# Mutational analysis of a minibinder against Cas2

## Target and site

The target was the CRISPR-associated endoribonuclease Cas2, possibly one domain of the full protein. The site comprised a largely hydrophobic strand surface, bordered by charged and polar residues and adjoining loops. The binder had 64 residues, with an N-terminal loop and two helices facing this surface.

Target sequence: MEVTYLVIYDITDDSLRNKVSDTLEDYGLERIQYSAFIGRLKRHRLGSLVEDLKTILNSKKATIDEKRNIQIFPLFELNLKTRIIIDANGGRKDGSKKNEEKRSVHIY

Starting binder: NNFSALSRELLQEIADSIREYIEAADRLEENGGDSPEDRERRSRAIRRATSLAERFEEEEAAQS

Structure prediction before any mutation:
Amino acid sequence: MEVTYLVIYDITDDSLRNKVSDTLEDYGLERIQYSAFIGRLKRHRLGSLVEDLKTILNSKKATIDEKRNIQIFPLFELNLKTRIIIDANGGRKDGSKKNEEKRSVHIY
Amino acid sequence: NNFSALSRELLQEIADSIREYIEAADRLEENGGDSPEDRERRSRAIRRATSLAERFEEEEAAQS
Repeated sequence: MEVTYLVIYDITDDSLRNKVSDTLEDYGLERIQYSAFIGRLKRHRLGSLVEDLKTILNSKKATIDEKRNIQIFPLFELNLKTRIIIDANGGRKDGSKKNEEKRSVHIY
Repeated sequence: NNFSALSRELLQEIADSIREYIEAADRLEENGGDSPEDRERRSRAIRRATSLAERFEEEEAAQS
């Protein structure tokens, strides 16, 4: 069974952004906008993609105020509860810290 | 993963609406959630994206 996914990302670092887009293309997704990809994936391919994207976003030390955010939306029953978020920011200027490496993926 | 022209147009609109959601959510976080205009824009954007996604799924089902 295949599901259509929309992938939107906001990544400051050029090399990480290129690696993310290359990985999305390797999974067969196609670019539909700047920093947005779409395509059909089987469920197990989605799991592999998420792990690869997490590895990419954690491959370099993040700087302050740097963005490293990927959101994946299954288009059936689209809402905020069905999205997957991968977020690996280096910290916030206001002092807030998240467990970005382990808590960046939210499946609702 | 070839989509019809109509389906691609819907996907473009979905992506636009989700970006509007993300932008409004980011502004609310910067401003501590104190903008009624941004709260309404956020709500409107996700509702529009959801409605477009339903239309997209109907269009895809009609092609199978």

All structures and binding effects described here are model predictions, not experimental findings. Each step mutated the best design so far, termed the parent.

## The second helix and N-terminal loop

The first step combined Ala53His and Phe56Asn, giving a variant that was predicted to bind less strongly. In the second helix, His53 exchanged alanine's packing on target Leu78 for packing and a hydrogen bond to the backbone at Leu75. Asn56 lost phenylalanine's contacts with target Thr4 and Leu75, a plausible cost of removing a large hydrophobic ring.

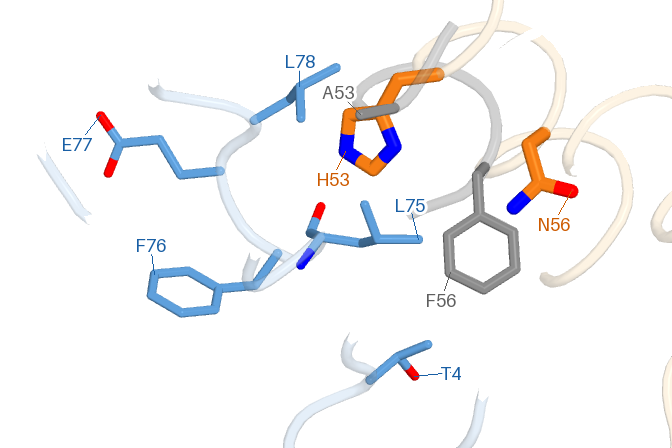
Ala53His and Phe56Asn near target Thr4, Leu75 and Leu78, with old side chains gray, new ones orange and target residues blue. Dashes in these pictures mark polar contacts in a single prediction; the discussion ignores those that don't recur across predictions.

Against the parent, the Asn1Gln, Phe3Glu, Gln12Val and Asp16Ser variant lost heavily on predicted affinity. No reliable complex was modelled. In the parent's loop, Asn1 had hydrogen-bonded to the backbone of target Gly28 and Arg40, and Phe3 had packed against Arg40. In the first helix, Gln12 and Asp16 had bonded to target Ile32 and Gln33. Any of these changes could have contributed.

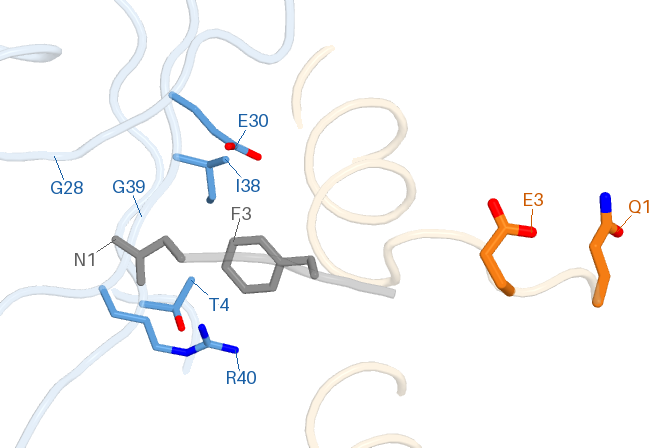
Asn1Gln and Phe3Glu, overlaid on the parent's pose, near target Gly28 and Arg40.

## The helical face over the strands

The binder with Ile22Ala and Ala49Met was a much weaker predicted hit, with no dependable placement. Ile22, in the first helix, had packed on target Gln71, while Ala49, in the second, had only grazed Leu78. Lost packing or crowding by methionine could explain the result.

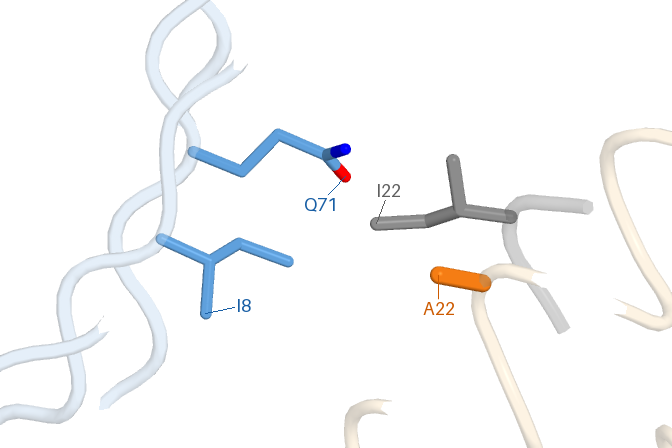
Ile22Ala beside target Ile8 and Gln71.

The Arg8Leu, Ile14Val, Ile18Leu and Tyr21Gln variant was expected to lose much of its affinity, and its position was uncertain. Along the first helix, Arg8 had formed a salt bridge with target Glu30, which leucine cannot make. Ile14 had packed on target Leu75, Tyr21 on Leu80, and Ile18 on the hydrophobic patch of Leu6, Ile8, Phe73 and Leu78.

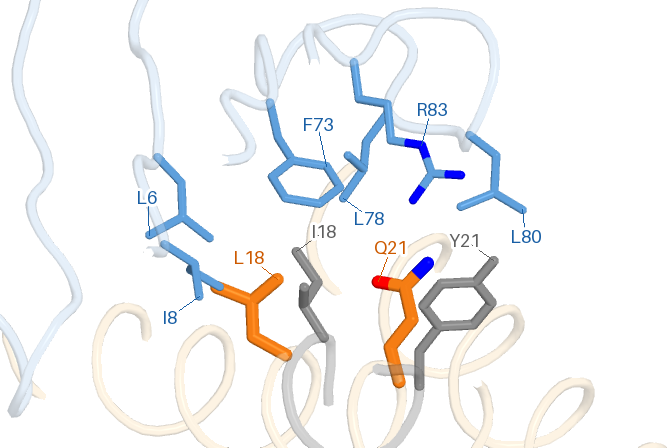
Ile18Leu and Tyr21Gln, overlaid on the parent's pose, near target Phe73, Leu78 and Leu80.

Introduced into the parent, Phe3Ile, Leu11Met, Ile18Met and Ala53Tyr produced a large loss in computed binding and no credible pose. The original residues had packed on target Arg40, Ile38, the Phe73 patch and Leu78, respectively. The replacements could all offer nonpolar surface, suggesting that shape mattered too.

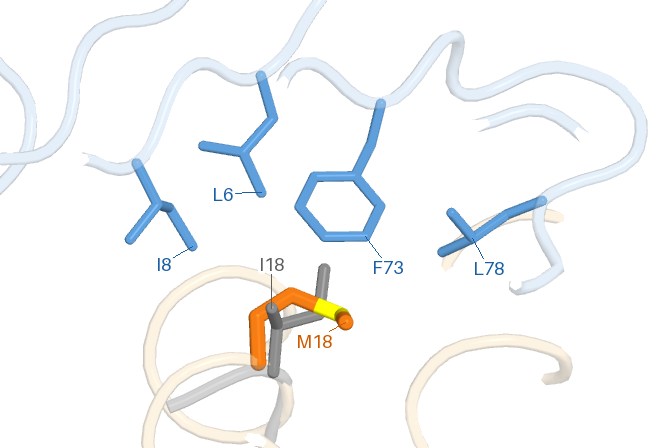
Ile18Met, overlaid on the parent's pose, among target Leu6, Ile8, Phe73 and Leu78.

The Tyr21Lys and Glu29Ser variant was predicted to bind far less strongly, and no convincing complex emerged. Both positions lay in the first helix, but only Tyr21 had a steady contact, with target Leu80. Charged, flexible lysine may have been a poor substitute for the ring.

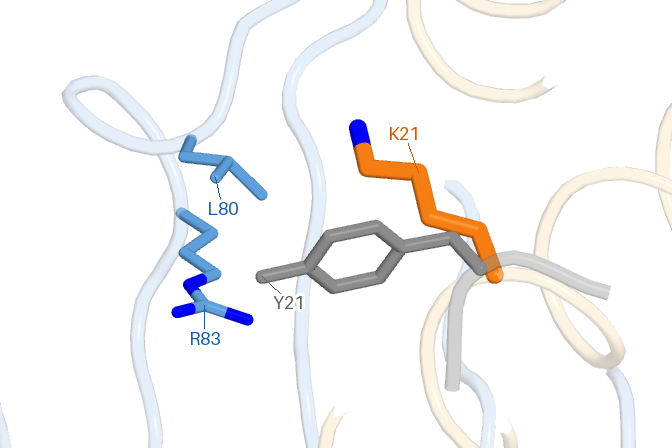
Tyr21Lys, overlaid on the parent's pose, near target Leu80 and Arg83.

## The loop and first helix

Against the parent, Phe3Leu with Glu29Ser lost on predicted affinity. Leu3 gave up the packing on target Arg40 and only brushed Glu30 and Ile38, while binder Asn1 lost its contacts with Gly28, Gly39 and Arg40. The ring may have held the loop in place. Ser29 made no steady contact, and the survival of a pose here pointed to Tyr21Lys as the likelier cause of the preceding loss.

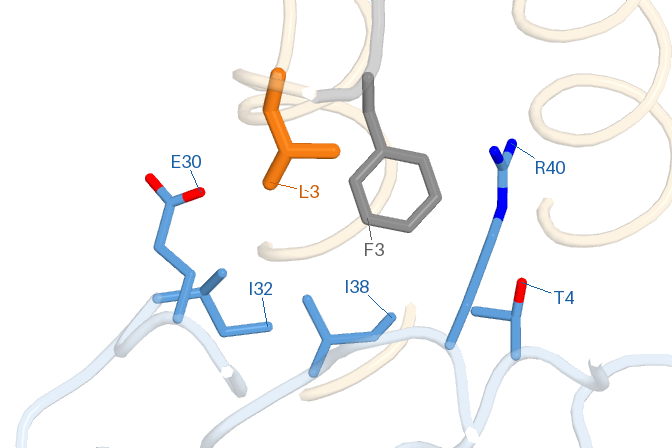
Phe3Leu near target Glu30, Ile38 and Arg40.

The binder with Asn1Ser and Ile18Leu was a stronger predicted hit and became the parent. Ser1 traded asparagine's bonds to the target backbone for a hydrogen bond to Glu30, and Leu18 retained the whole hydrophobic patch. Binder Arg8 gained a bond to the backbone of target Arg31, Ile14 reached Leu6, and Ala53 reached Leu75. The helices may have seated better, although neither mutation could be credited alone.

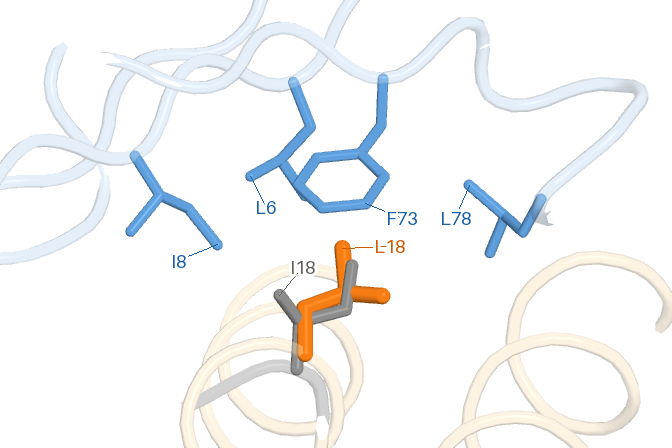
Ile18Leu among target Leu6, Ile8, Phe73 and Leu78.

The variant with Ile22Leu and Glu30Trp, both in the first helix, was expected to lose affinity. Leu22 kept target Gln71 but lost Phe73, which isoleucine had reached in this parent. Binder position 30 had no steady contact before or after. Despite new packing elsewhere, binder Arg8 lost its bond to Arg31, Ile14 left Leu75, and Leu18 left Leu6, suggesting a poorer fit along the helix.

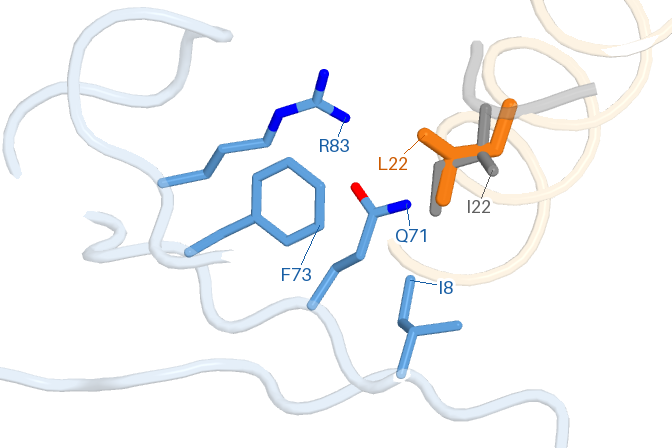
Ile22Leu near target Gln71 and Phe73.

## Contacts around target Ile38 and Leu75

Introduced into the parent, Leu11Trp and Phe56Leu sharply reduced predicted binding and left the complex unresolved. Leu11 had packed on target Ile32 and Ile38, where tryptophan may have been too bulky. Leucine at 56 may also have covered target Leu75 less well than phenylalanine had.

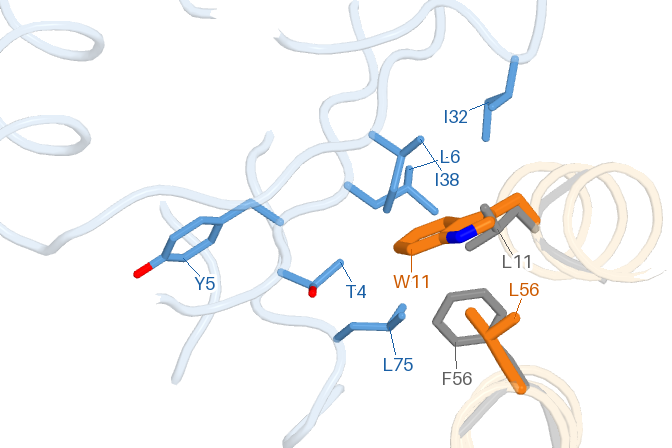
Leu11Trp and Phe56Leu, overlaid on the parent's pose, near target Ile32, Ile38 and Leu75.

The Asn2Gln and Ala53Asn variant was predicted to bind more strongly and was carried forward. In the loop, Gln2 kept its main-chain bond to target Glu30 and added bonds with Gly28 and Arg40. Asn53 retained packing on target Leu75, bonded to its backbone and also touched Leu78. Binder Phe3 gained Thr4 and Arg40, and Ile46 gained Leu80. Amides suit exposed backbone groups, and these gains apparently outweighed packing lost by binder Ile14 and Leu18.

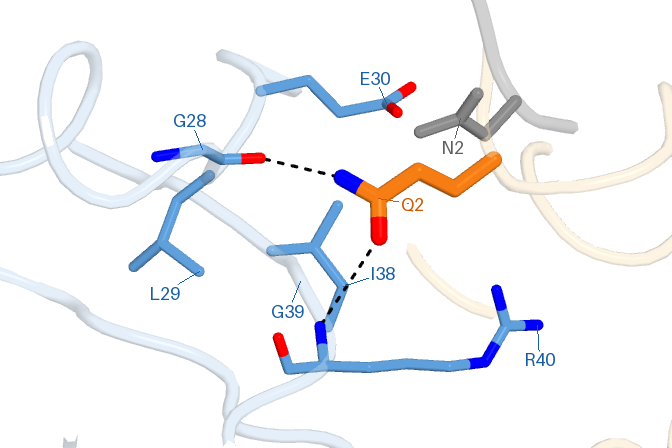
Asn2Gln near target Gly28, Glu30 and Arg40.

Against this parent, Arg8Lys with Tyr21Glu lost heavily on predicted affinity, yielding no trustworthy pose. Arg8 had engaged both target Glu30 and the Arg31 backbone, which lysine's single amino group might not manage. Glutamate at 21 offered a charge where tyrosine had covered target Leu80.

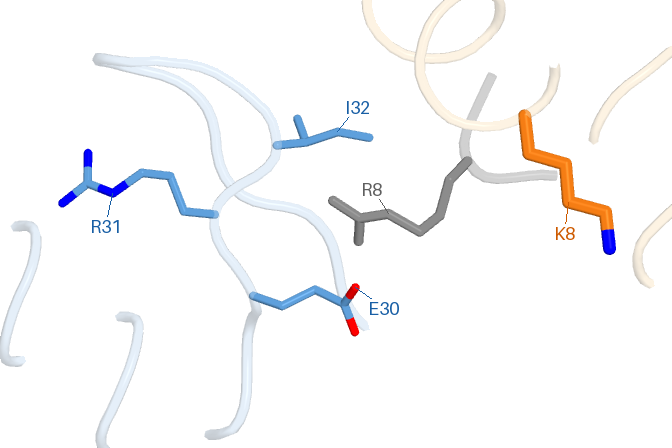
Arg8Lys, overlaid on the parent's pose, near target Glu30 and Arg31.

## Contacts around target Gln33 and Leu78

The binder with Leu11Ile, Gln12Arg, Arg19Lys and Thr50Gln was a stronger predicted hit and replaced the parent. In the first helix, Ile11 preserved packing on target Ile32 and Ile38. Arg12 still packed on Ile32 and added a main-chain bond to Gln33, while Lys19 kept arginine's bond to Gln33 and added packing on Ile8. In the second helix, Thr50 had scarcely reached target Leu78, whereas the longer Gln50 packed against it and bonded to its backbone. The individual contributions were not separable.

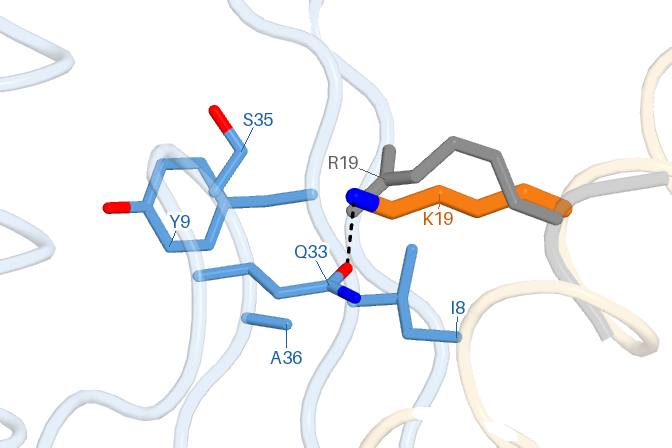
Arg19Lys near target Ile8 and Gln33.

The Phe3Val, Leu18Gly, Glu29Ala and Phe56Tyr variant was expected to lose considerable affinity and could not be placed reliably. Phe3 had covered target Thr4 and Ile38 through Arg40, Glu29 had touched Lys98, and Phe56 had packed on Thr4 and Leu75. Glycine at 18 removed the side chain contacting target Ile8, Phe73 and Leu78, and may also have destabilized the helix.

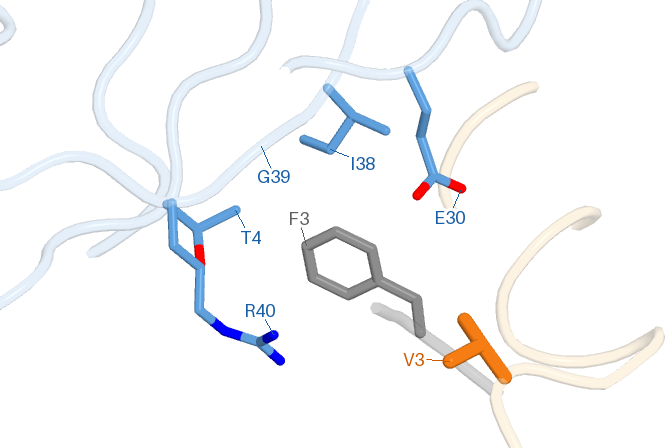
Phe3Val, overlaid on the parent's pose, near target Thr4, Ile38 and Arg40.

## The edges of the interface

Introduced into the parent, Ala25Glu and Asn31Val produced no net change in predicted binding and were not retained. Neither first-helix position had steadily contacted the target. Glu25 only skimmed target Arg83, without a salt bridge, and Val31 remained out of contact.

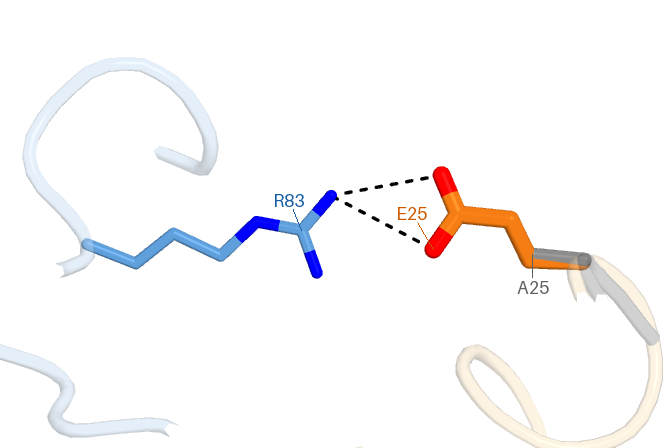
Ala25Glu near target Arg83.

The Gln2Tyr and Phe56Thr variant was predicted to bind less strongly. Tyr2 lost the hydrogen bonds with target Gly28, Glu30 and Arg40, retaining only a glancing contact with Arg40, and binder Phe3 left Gly39. The small Thr56 lost Thr4 and Leu75. Either loss could have contributed.

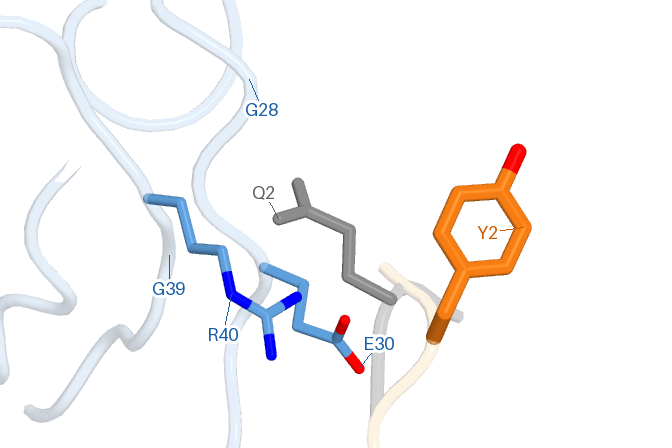
Gln2Tyr near target Gly28, Glu30 and Arg40.

## The complete interface

The best design carried Asn1Ser, Asn2Gln, Leu11Ile, Gln12Arg, Ile18Leu, Arg19Lys, Thr50Gln and Ala53Asn. Its predicted binding was far better than that of the starting design, and its interface was modelled with confidence.

Final binder: SQFSALSRELIREIADSLKEYIEAADRLEENGGDSPEDRERRSRAIRRAQSLNERFEEEEAAQS

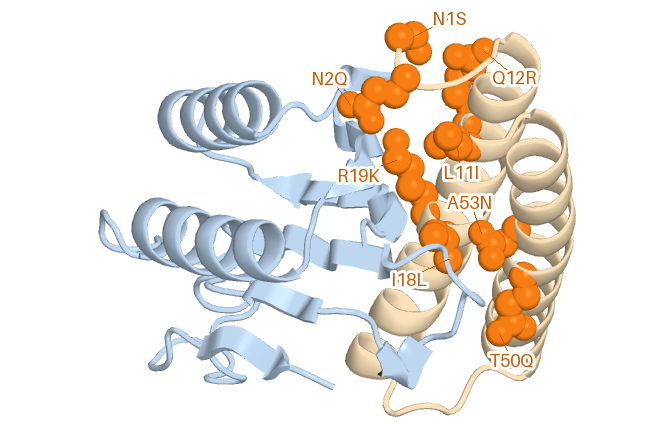
The final complex, with the target pale blue, the binder pale orange and side chains differing from the start as orange spheres.

The predictions favored medium-sized aliphatic residues over the target's strands: binder Ile11 on Ile32 and Ile38, Leu18 on Ile8, Phe73 and Leu78, and Ile22 on Gln71. Aromatic rings flanked these, with binder Phe3 on Arg40 and its neighbors, Tyr21 on Leu80, and Phe56 on Thr4 and Leu75. Every variant replacing one of these rings fared worse, although each carried other mutations.

Around this core, the predictions favored hydrogen-bonding side chains: binder Ser1 and Gln2 near target Gly28 and Glu30, Asp16 and Lys19 at Gln33, and the amides Gln50 and Asn53 at the backbone of Leu78 and Leu75. On the same combined evidence, they argued against polar substitutes for the rings, bulky aromatics at binder positions 2, 11 and 53, and removal of the packing side chains at 18 and 22.